# Side-chain replacements in a nanobody against a NifU family protein

The target was a bacterial SUF system FeS assembly protein of the NifU family.

Target sequence: MDIYAQNIIDHYHAPHNCGRLSEPKLSSSQVNISCGDQIVVDMKIEDDKIKDLKFEADGCAISIAAMSLLSDYLLNKNKAEVLALKYQDILNILGVPVAERRYKCVLLGLLAVQNIILKAENNPERTWDDLL

Starting nanobody (VHH), numbered sequentially along the chain: QVKLEESGGGLVQAGRSLRLSCAASEHPSSPGVMGWFRQAPGKERESVAVIVWGYGTTSYADSVKGRFTISRDNAKKTLYLQMNSLKPEDTAVYYCAAKGGVRGDLDSWGQGTQVTVSS

Folding the sequences together gives this model.
Amino acid sequence: MDIYAQNIIDHYHAPHNCGRLSEPKLSSSQVNISCGDQIVVDMKIEDDKIKDLKFEADGCAISIAAMSLLSDYLLNKNKAEVLALKYQDILNILGVPVAERRYKCVLLGLLAVQNIILKAENNPERTWDDLL
Amino acid sequence: QVKLEESGGGLVQAGRSLRLSCAASEHPSSPGVMGWFRQAPGKERESVAVIVWGYGTTSYADSVKGRFTISRDNAKKTLYLQMNSLKPEDTAVYYCAAKGGVRGDLDSWGQGTQVTVSS
Repeated sequence: MDIYAQNIIDHYHAPHNCGRLSEPKLSSSQVNISCGDQIVVDMKIEDDKIKDLKFEADGCAISIAAMSLLSDYLLNKNKAEVLALKYQDILNILGVPVAERRYKCVLLGLLAVQNIILKAENNPERTWDDLL
Repeated sequence: QVKLEESGGGLVQAGRSLRLSCAASEHPSSPGVMGWFRQAPGKERESVAVIVWGYGTTSYADSVKGRFTISRDNAKKTLYLQMNSLKPEDTAVYYCAAKGGVRGDLDSWGQGTQVTVSS
């Protein structure tokens, strides 16, 4: 088992930034209609930067590990940087191949995060295909 | 394991409405996910709508958006599907499903209720 596969297992079993934030906060929830995987993300943004983020999820190893790794990456990023992330960026963060049919597992957390920002700015929320 | 029982199916004219109910034997594990699925003869079962029980977040198949509404009544442990503006293409057996536990798959399924929409 290589370093990247072990990293996925580690982040699945002990995800970083697990939990909920206290108010005031911004929140989004997403569910994958095909399998019922779901996530809720809480975020605090100050001065156009993500200052705090926590999530709770009920999903497959890829979805949880992807969000765990992403949550570490997002701290202190600005809103424009976060909104520019797409499917390939999450694959790069994961460092392992993921079957194409599982793309919603890869995107579950990113979609929730981007829609926090979009809702707060009164912009239309994105769907899965917007992030491919 | 949660036991699920659907009701409310039947024969209905196109353009009319039906409301499906799914009684659960126990509350979903928090936050919980339940949903409605359907299978027409000769076709694969497809997702119709799901709800995250604890958060109320919903998702719908494109073919039913704007016409169908999923909801729940926590006190009655009941999931609903309000189906408005029914079309013949909605004809199928409708199944209620739930995820087992926090990490579970959609592995609890009802026996199904037939919905037939005539033109």

All complex structures were predicted, and binding effects were computed from their interfaces rather than measured.

## 1. T58L and R103I

Much weaker binding was computed for T58L in CDR2 combined with R103I in CDR3. In the starting nanobody, T58 grazed target V31, and the backbone of R103 formed a hydrogen bond with target D58. The variant could not be placed reliably on the target. Because isoleucine has the same backbone groups as arginine, the old bond offered no simple explanation. The starting design remained the parent.

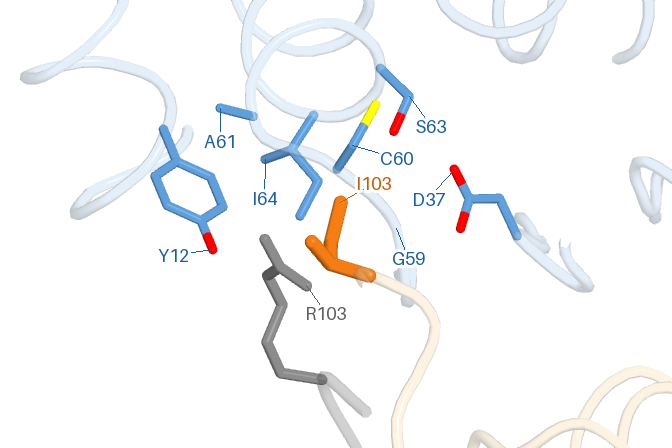
R103I, overlaid on the parent's pose near target Y12, D37 and I64, with the old side chain gray, the new one orange and target residues blue. Only one of the repeated predictions is pictured each time, with dashes for its possible hydrogen bonds; some don't hold up in repeat predictions, and the text doesn't count them.

## 2. Y55P and L106F

Following Y55P in CDR2 and L106F in CDR3, the complex was predicted to be less stable. The parent's Y55 rested against target V40, and its L106 against target C35. No dependable binding mode emerged for the variant. Proline removes the aromatic ring and restricts the backbone, which may have disturbed CDR2, but this pair could not separate the two effects. Both replacements were set aside.

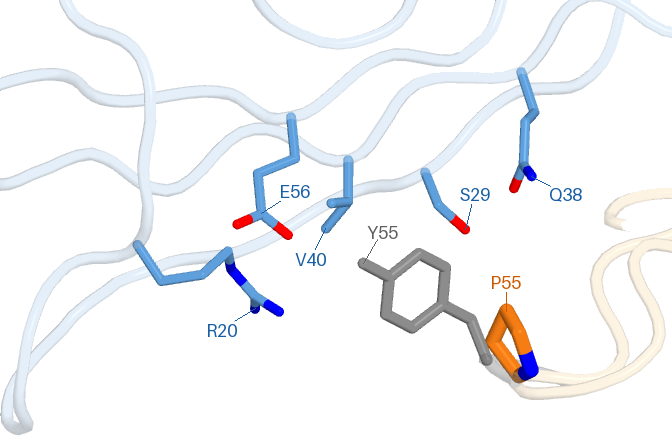
Y55P with target R20, S29 and V40.

## 3. V52I and L106F

V52I in CDR2, together with L106F, appeared beneficial to predicted binding. Binder V52 had touched V31 on a target strand, and the longer isoleucine reached Q38 as well. Binder F106 kept the contact with target C35 and added G36, while binder V33 gained contact with target V31.

Larger hydrophobic side chains plausibly filled spare room, although neither could be credited alone. The result also made proline the likelier cause of the previous setback. This variant became the parent.

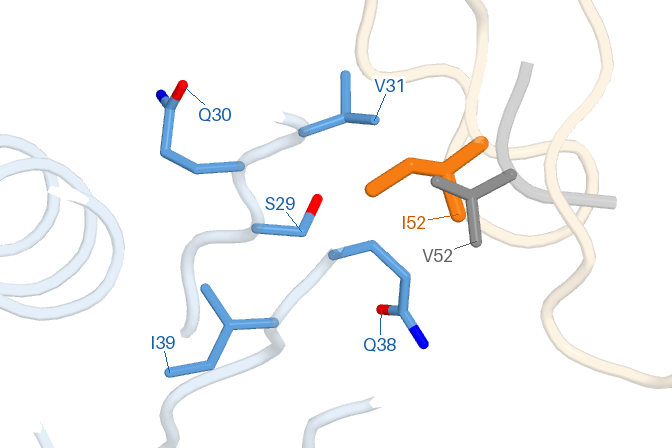
V52I beside target S29, V31 and Q38.

## 4. Y55W

The calculation for Y55W gave far weaker binding. The parent's Y55 formed a hydrogen bond with target R20 and lay against strand residues S29 and V40. Tryptophan touched all of these and target S27, but the hydrogen bond was gone. Broader contact apparently did not compensate for losing the hydroxyl or accommodating a bulkier ring, and tyrosine was kept.

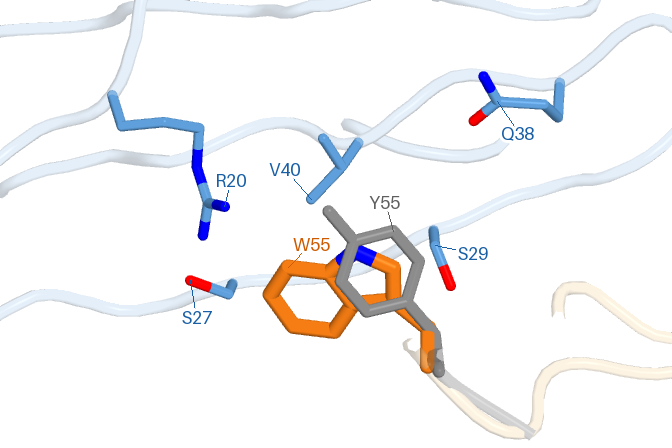
Y55W among target R20, S27, S29 and V40.

## 5. V33L and G101H

With V33L in CDR1 and G101H in CDR3, the modelled complex was less stable. Binder position 33 still met target V31 but traded Q38 for G36. Histidine at 101, like glycine, only brushed target D58.

Elsewhere, binder K99 lost its salt bridge to target D37, and both K99 and F106 lost contact with target G36. The longer leucine may have displaced these CDR3 residues, or histidine may have reshaped their loop. The parent was retained.

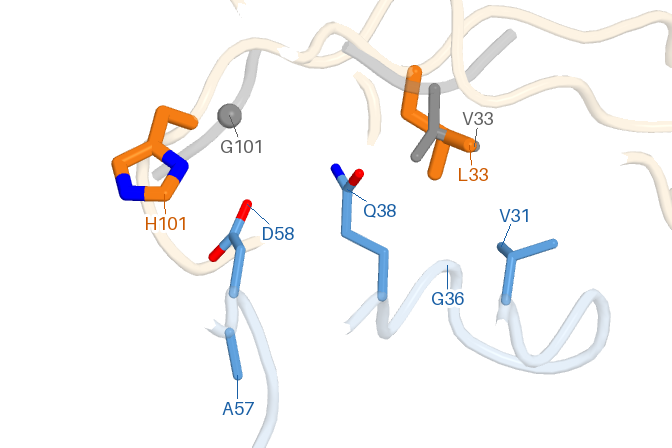
V33L and G101H with target V31, G36, Q38 and D58.

## 6. I52N and G100A

I52N and G100A appeared highly detrimental to predicted binding. Binder I52 had sat against target V31 and Q38, whereas G100 in CDR3 had no consistent partner. The variant's position on the target was uncertain. A polar amide is a poor match for valine's hydrocarbon surface, but replacing glycine can also restrict a loop, so either change could have been responsible. Neither was kept.

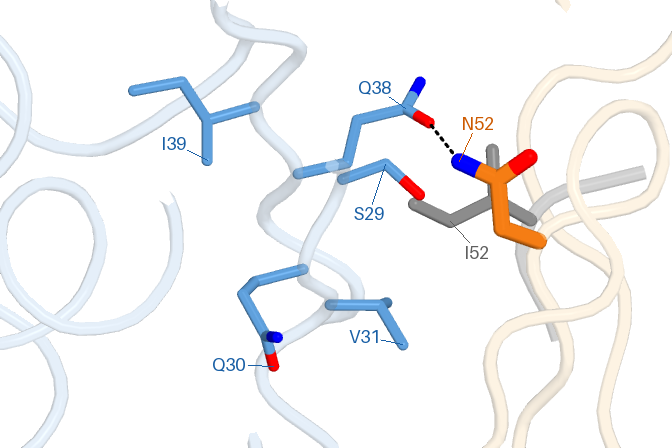
I52N facing target Q30, V31 and Q38.

## 7. V33G and S59R

Computed binding fell sharply for V33G combined with S59R in CDR2. The parent's V33 contacted target V31 and Q38, while its S59 skimmed target V31 and I33. The prediction did not settle on a trustworthy arrangement for the variant. Glycine removed a contacting side chain, and arginine brought bulk and positive charge near target K104, both plausible costs. The parent stayed unchanged.

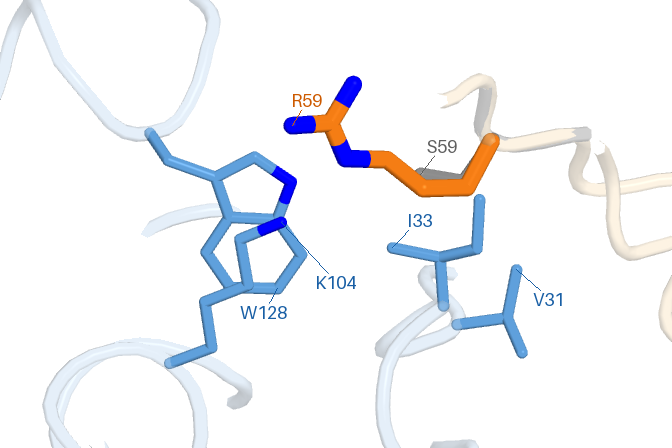
S59R, overlaid on the parent's pose, with target V31, I33, K104 and W128.

## 8. I52T, V102N and G104M

After I52T, V102N and G104M, the complex was predicted to be far less stable. In the parent's CDR3, V102 had lightly touched target D58, and G104 had similarly faint contact with target C35, D37 and D58. The new contacts could not be assigned with confidence. Threonine, smaller and more polar than isoleucine, may have covered target V31 less well, although the CDR3 changes confounded that reading. All three were discarded.

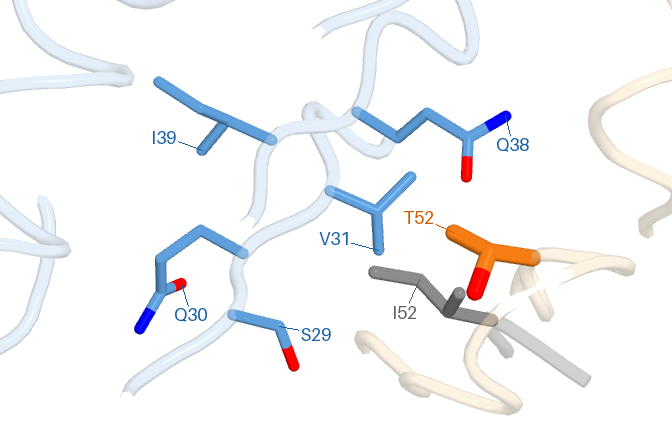
I52T near target V31, Q38 and I39.

## 9. V50Y

In the model, V50Y in CDR2 appeared severely detrimental to binding. Binder V50 had nestled against the hydrophobic side chains of target V31 and I33, and with tyrosine no convincing complex was found. As the only replacement, it accounted for the loss, probably because a large ring did not fit the space occupied by a compact valine. V50 was retained.

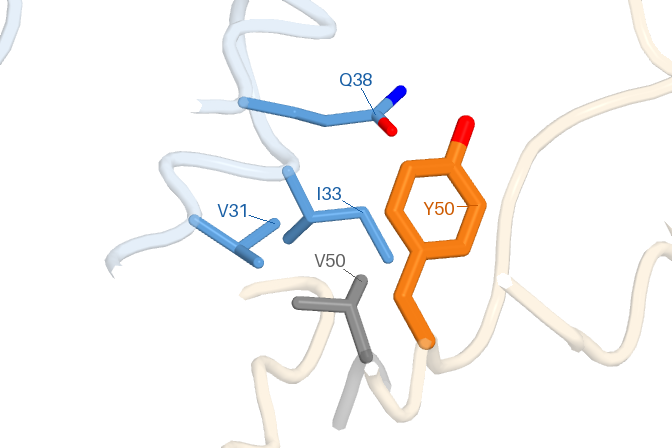
V50Y with target V31, I33 and Q38.

## 10. P31A

Tighter binding was computed for P31A in CDR1. Proline had only grazed target Q38, and alanine was similarly peripheral, near target R20 and V40, so local contacts did not explain the gain.

The nanobody shifted, however. Its I52 reached target S29, and Y55 gained contact and a hydrogen bond with target S27. In exchange, binder V33 left target V31 and Q38, and framework S47 lost its hydrogen bond to the backbone of target I33. Removing proline may have relaxed CDR1 enough to permit this arrangement. The variant became the parent.

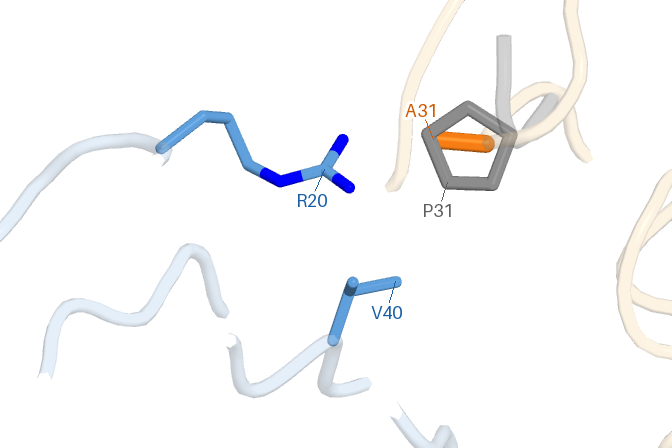
P31A near target R20 and V40, with the previous binder overlaid on the new pose.

## 11. V50L, V102A and R103S

Following V50L, V102A and R103S, the predicted complex was less stable. Binder L50 preserved valine's contacts with target V31 and I33. In the shifted parent, V102 had leaned on target Q38, E56 and A57, and R103 had brushed E56, A57 and D58. Neither shorter side chain held a consistent contact.

The nanobody moved again, recovering the V33 and S47 interactions but surrendering those just gained by I52 and Y55. Reduced CDR3 contact was one plausible cause of the decline, and the variant was dropped.

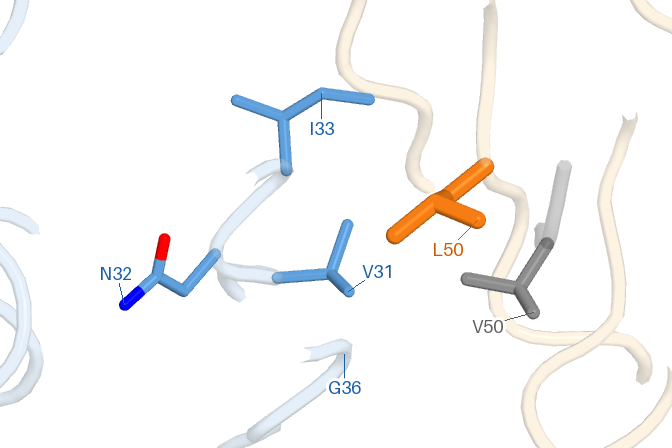
V50L beside target V31, N32 and I33.

## 12. Y55L and R103Y

Y55L with R103Y appeared very damaging to modelled binding. The parent's Y55 formed hydrogen bonds with target R20 and S27 and lay across S27, S28, S29 and V40, whereas binder R103 made only marginal contact. The variant had no well-defined placement. Leucine's side chain cannot form hydrogen bonds, making it the more obvious suspect, though its effect was not isolated. Neither replacement went forward.

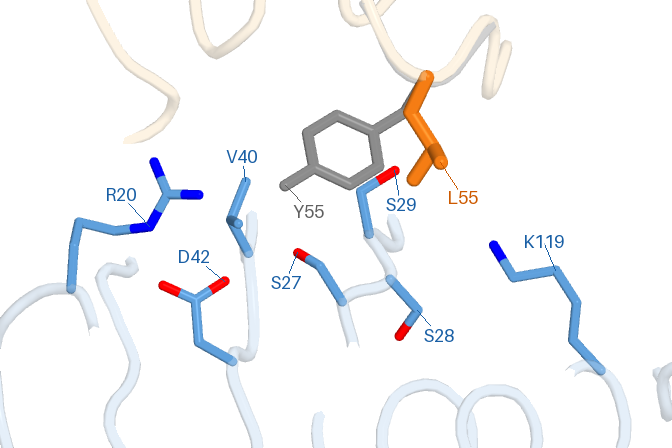
Y55L, overlaid on the parent's pose, with target R20, S27, S29 and V40.

## 13. Y55F, K99R and V102L

For Y55F, K99R and V102L, the computed binding was much weaker. Phenylalanine lacked the hydroxyl available for bonding to target R20 and S27. The other replacements enlarged binder K99, which had a hydrogen bond to target Q38, and V102, which fitted against target Q38, E56 and A57. With no reliable structure for the variant, the cause remained open, but even conservative replacements could evidently be costly together. The parent was kept.

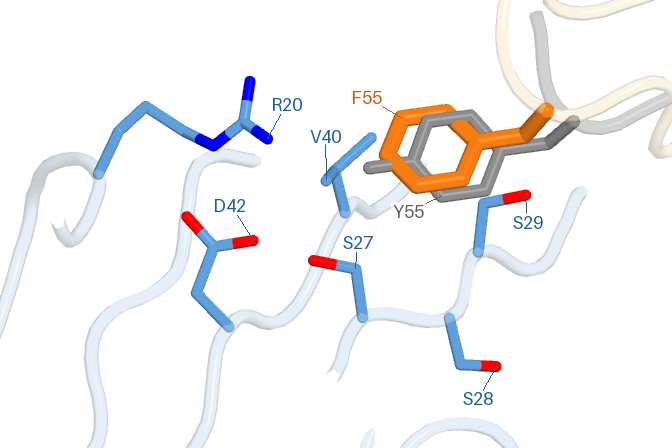
Y55F among target R20, S27, S28, S29 and V40.

## 14. T58Y and R103N

With T58Y and R103N, the complex was expected to be much less stable. Before and after, binder position 58 only skimmed target V31, and position 103 stayed at the fringe of target E56, A57 and D58. The contacts did not explain this large loss, and the variant was not pursued.

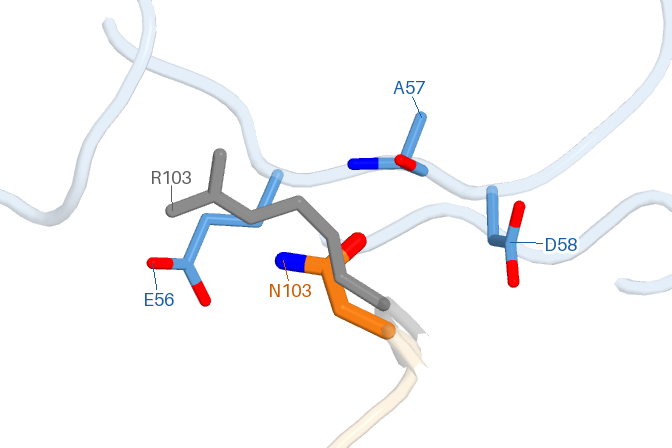
R103N near target E56, A57 and D58.

## 15. T58E, S59D and D105G

T58E and S59D in CDR2, with D105G in CDR3, appeared favorable for predicted binding. Binder S59 had contacted target V31 and I33 and formed a hydrogen bond to the I33 backbone. Aspartate preserved these interactions and reached helical parts of the target, forming a salt bridge with K104 and both contact and a hydrogen bond with W128.

Binder position 58 still only grazed target V31, and 105 remained without a regular partner. As the nanobody shifted, V33 regained target V31 and Q38, I52 moved from target S29 back to V31, and Y55 let go of target S27.

A carboxylate suits both lysine's positive charge and tryptophan's ring NH, so S59D offered a plausible explanation, although no variant tested it alone. All three replacements entered the parent.

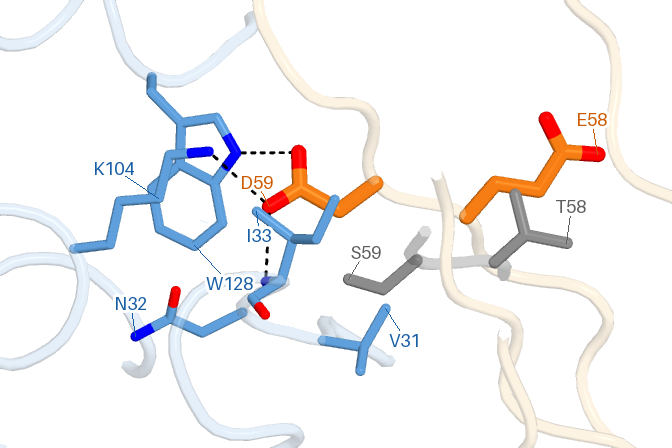
S59D and T58E with target V31, I33, K104 and W128.

## 16. D59Y

Far weaker binding was computed for D59Y. The parent's aspartate had engaged target V31, I33, K104 and W128, whereas the tyrosine variant could not be positioned with any certainty. A neutral ring cannot form the salt bridge to target K104 and may also have crowded the site. This suggested a preference for a short acidic side chain, and D59 stayed.

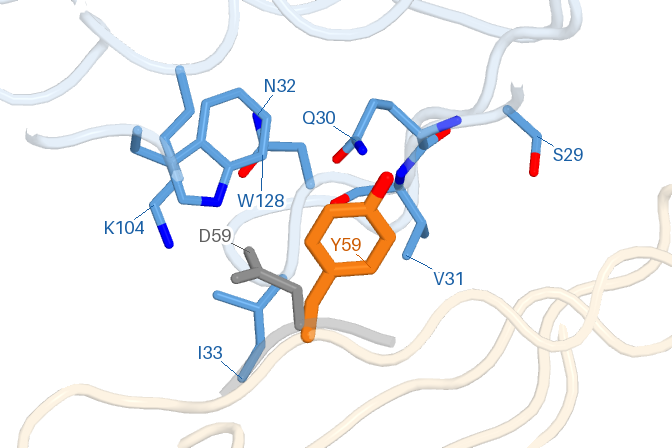
D59Y, overlaid on the parent's pose, near target V31, I33, K104 and W128.

## The final design

Variant 15 was the best overall, with predicted binding far better than that of the starting nanobody and a confidently modelled interface. It carried P31A, V52I, T58E, S59D, D105G and L106F.

Final sequence: QVKLEESGGGLVQAGRSLRLSCAASEHPSSAGVMGWFRQAPGKERESVAVIIWGYGTEDYADSVKGRFTISRDNAKKTLYLQMNSLKPEDTAVYYCAAKGGVRGGFDSWGQGTQVTVSS

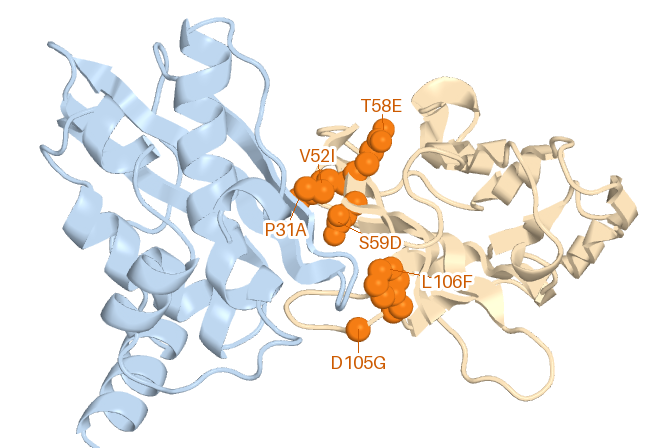
The whole final complex, with the target pale blue, the binder pale orange and side chains that differ from the start as orange spheres.

## What this target wants from a binder

The predictions favored compact hydrophobic side chains over target V31, I33 and neighboring Q38, supplied by binder V33, V50 and I52. Beside that patch, they favored a short acid at binder position 59, facing target K104 and W128. Tyrosine was preferred at binder 55, where it could bond to target R20 while covering S29 and V40. Binder T57, never varied, added a hydrogen bond to target S29.

In the final model's CDR3, K99 supplied a positive charge for target D58 and a hydrogen bond to the backbone of target G36, which F106 also touched. Binder R103 lay against target Y12 and bonded through its backbone to target D58. At the interface's edge, alanine was favored over proline at binder 31.

The clearest replacements to avoid were V50Y, Y55W and D59Y, each of which greatly weakened predicted binding on its own. Polar residues at binder 52, other replacements of Y55, and changes to V33, K99, V102 or R103 also fared poorly, but only in combinations, so those cautions were less certain.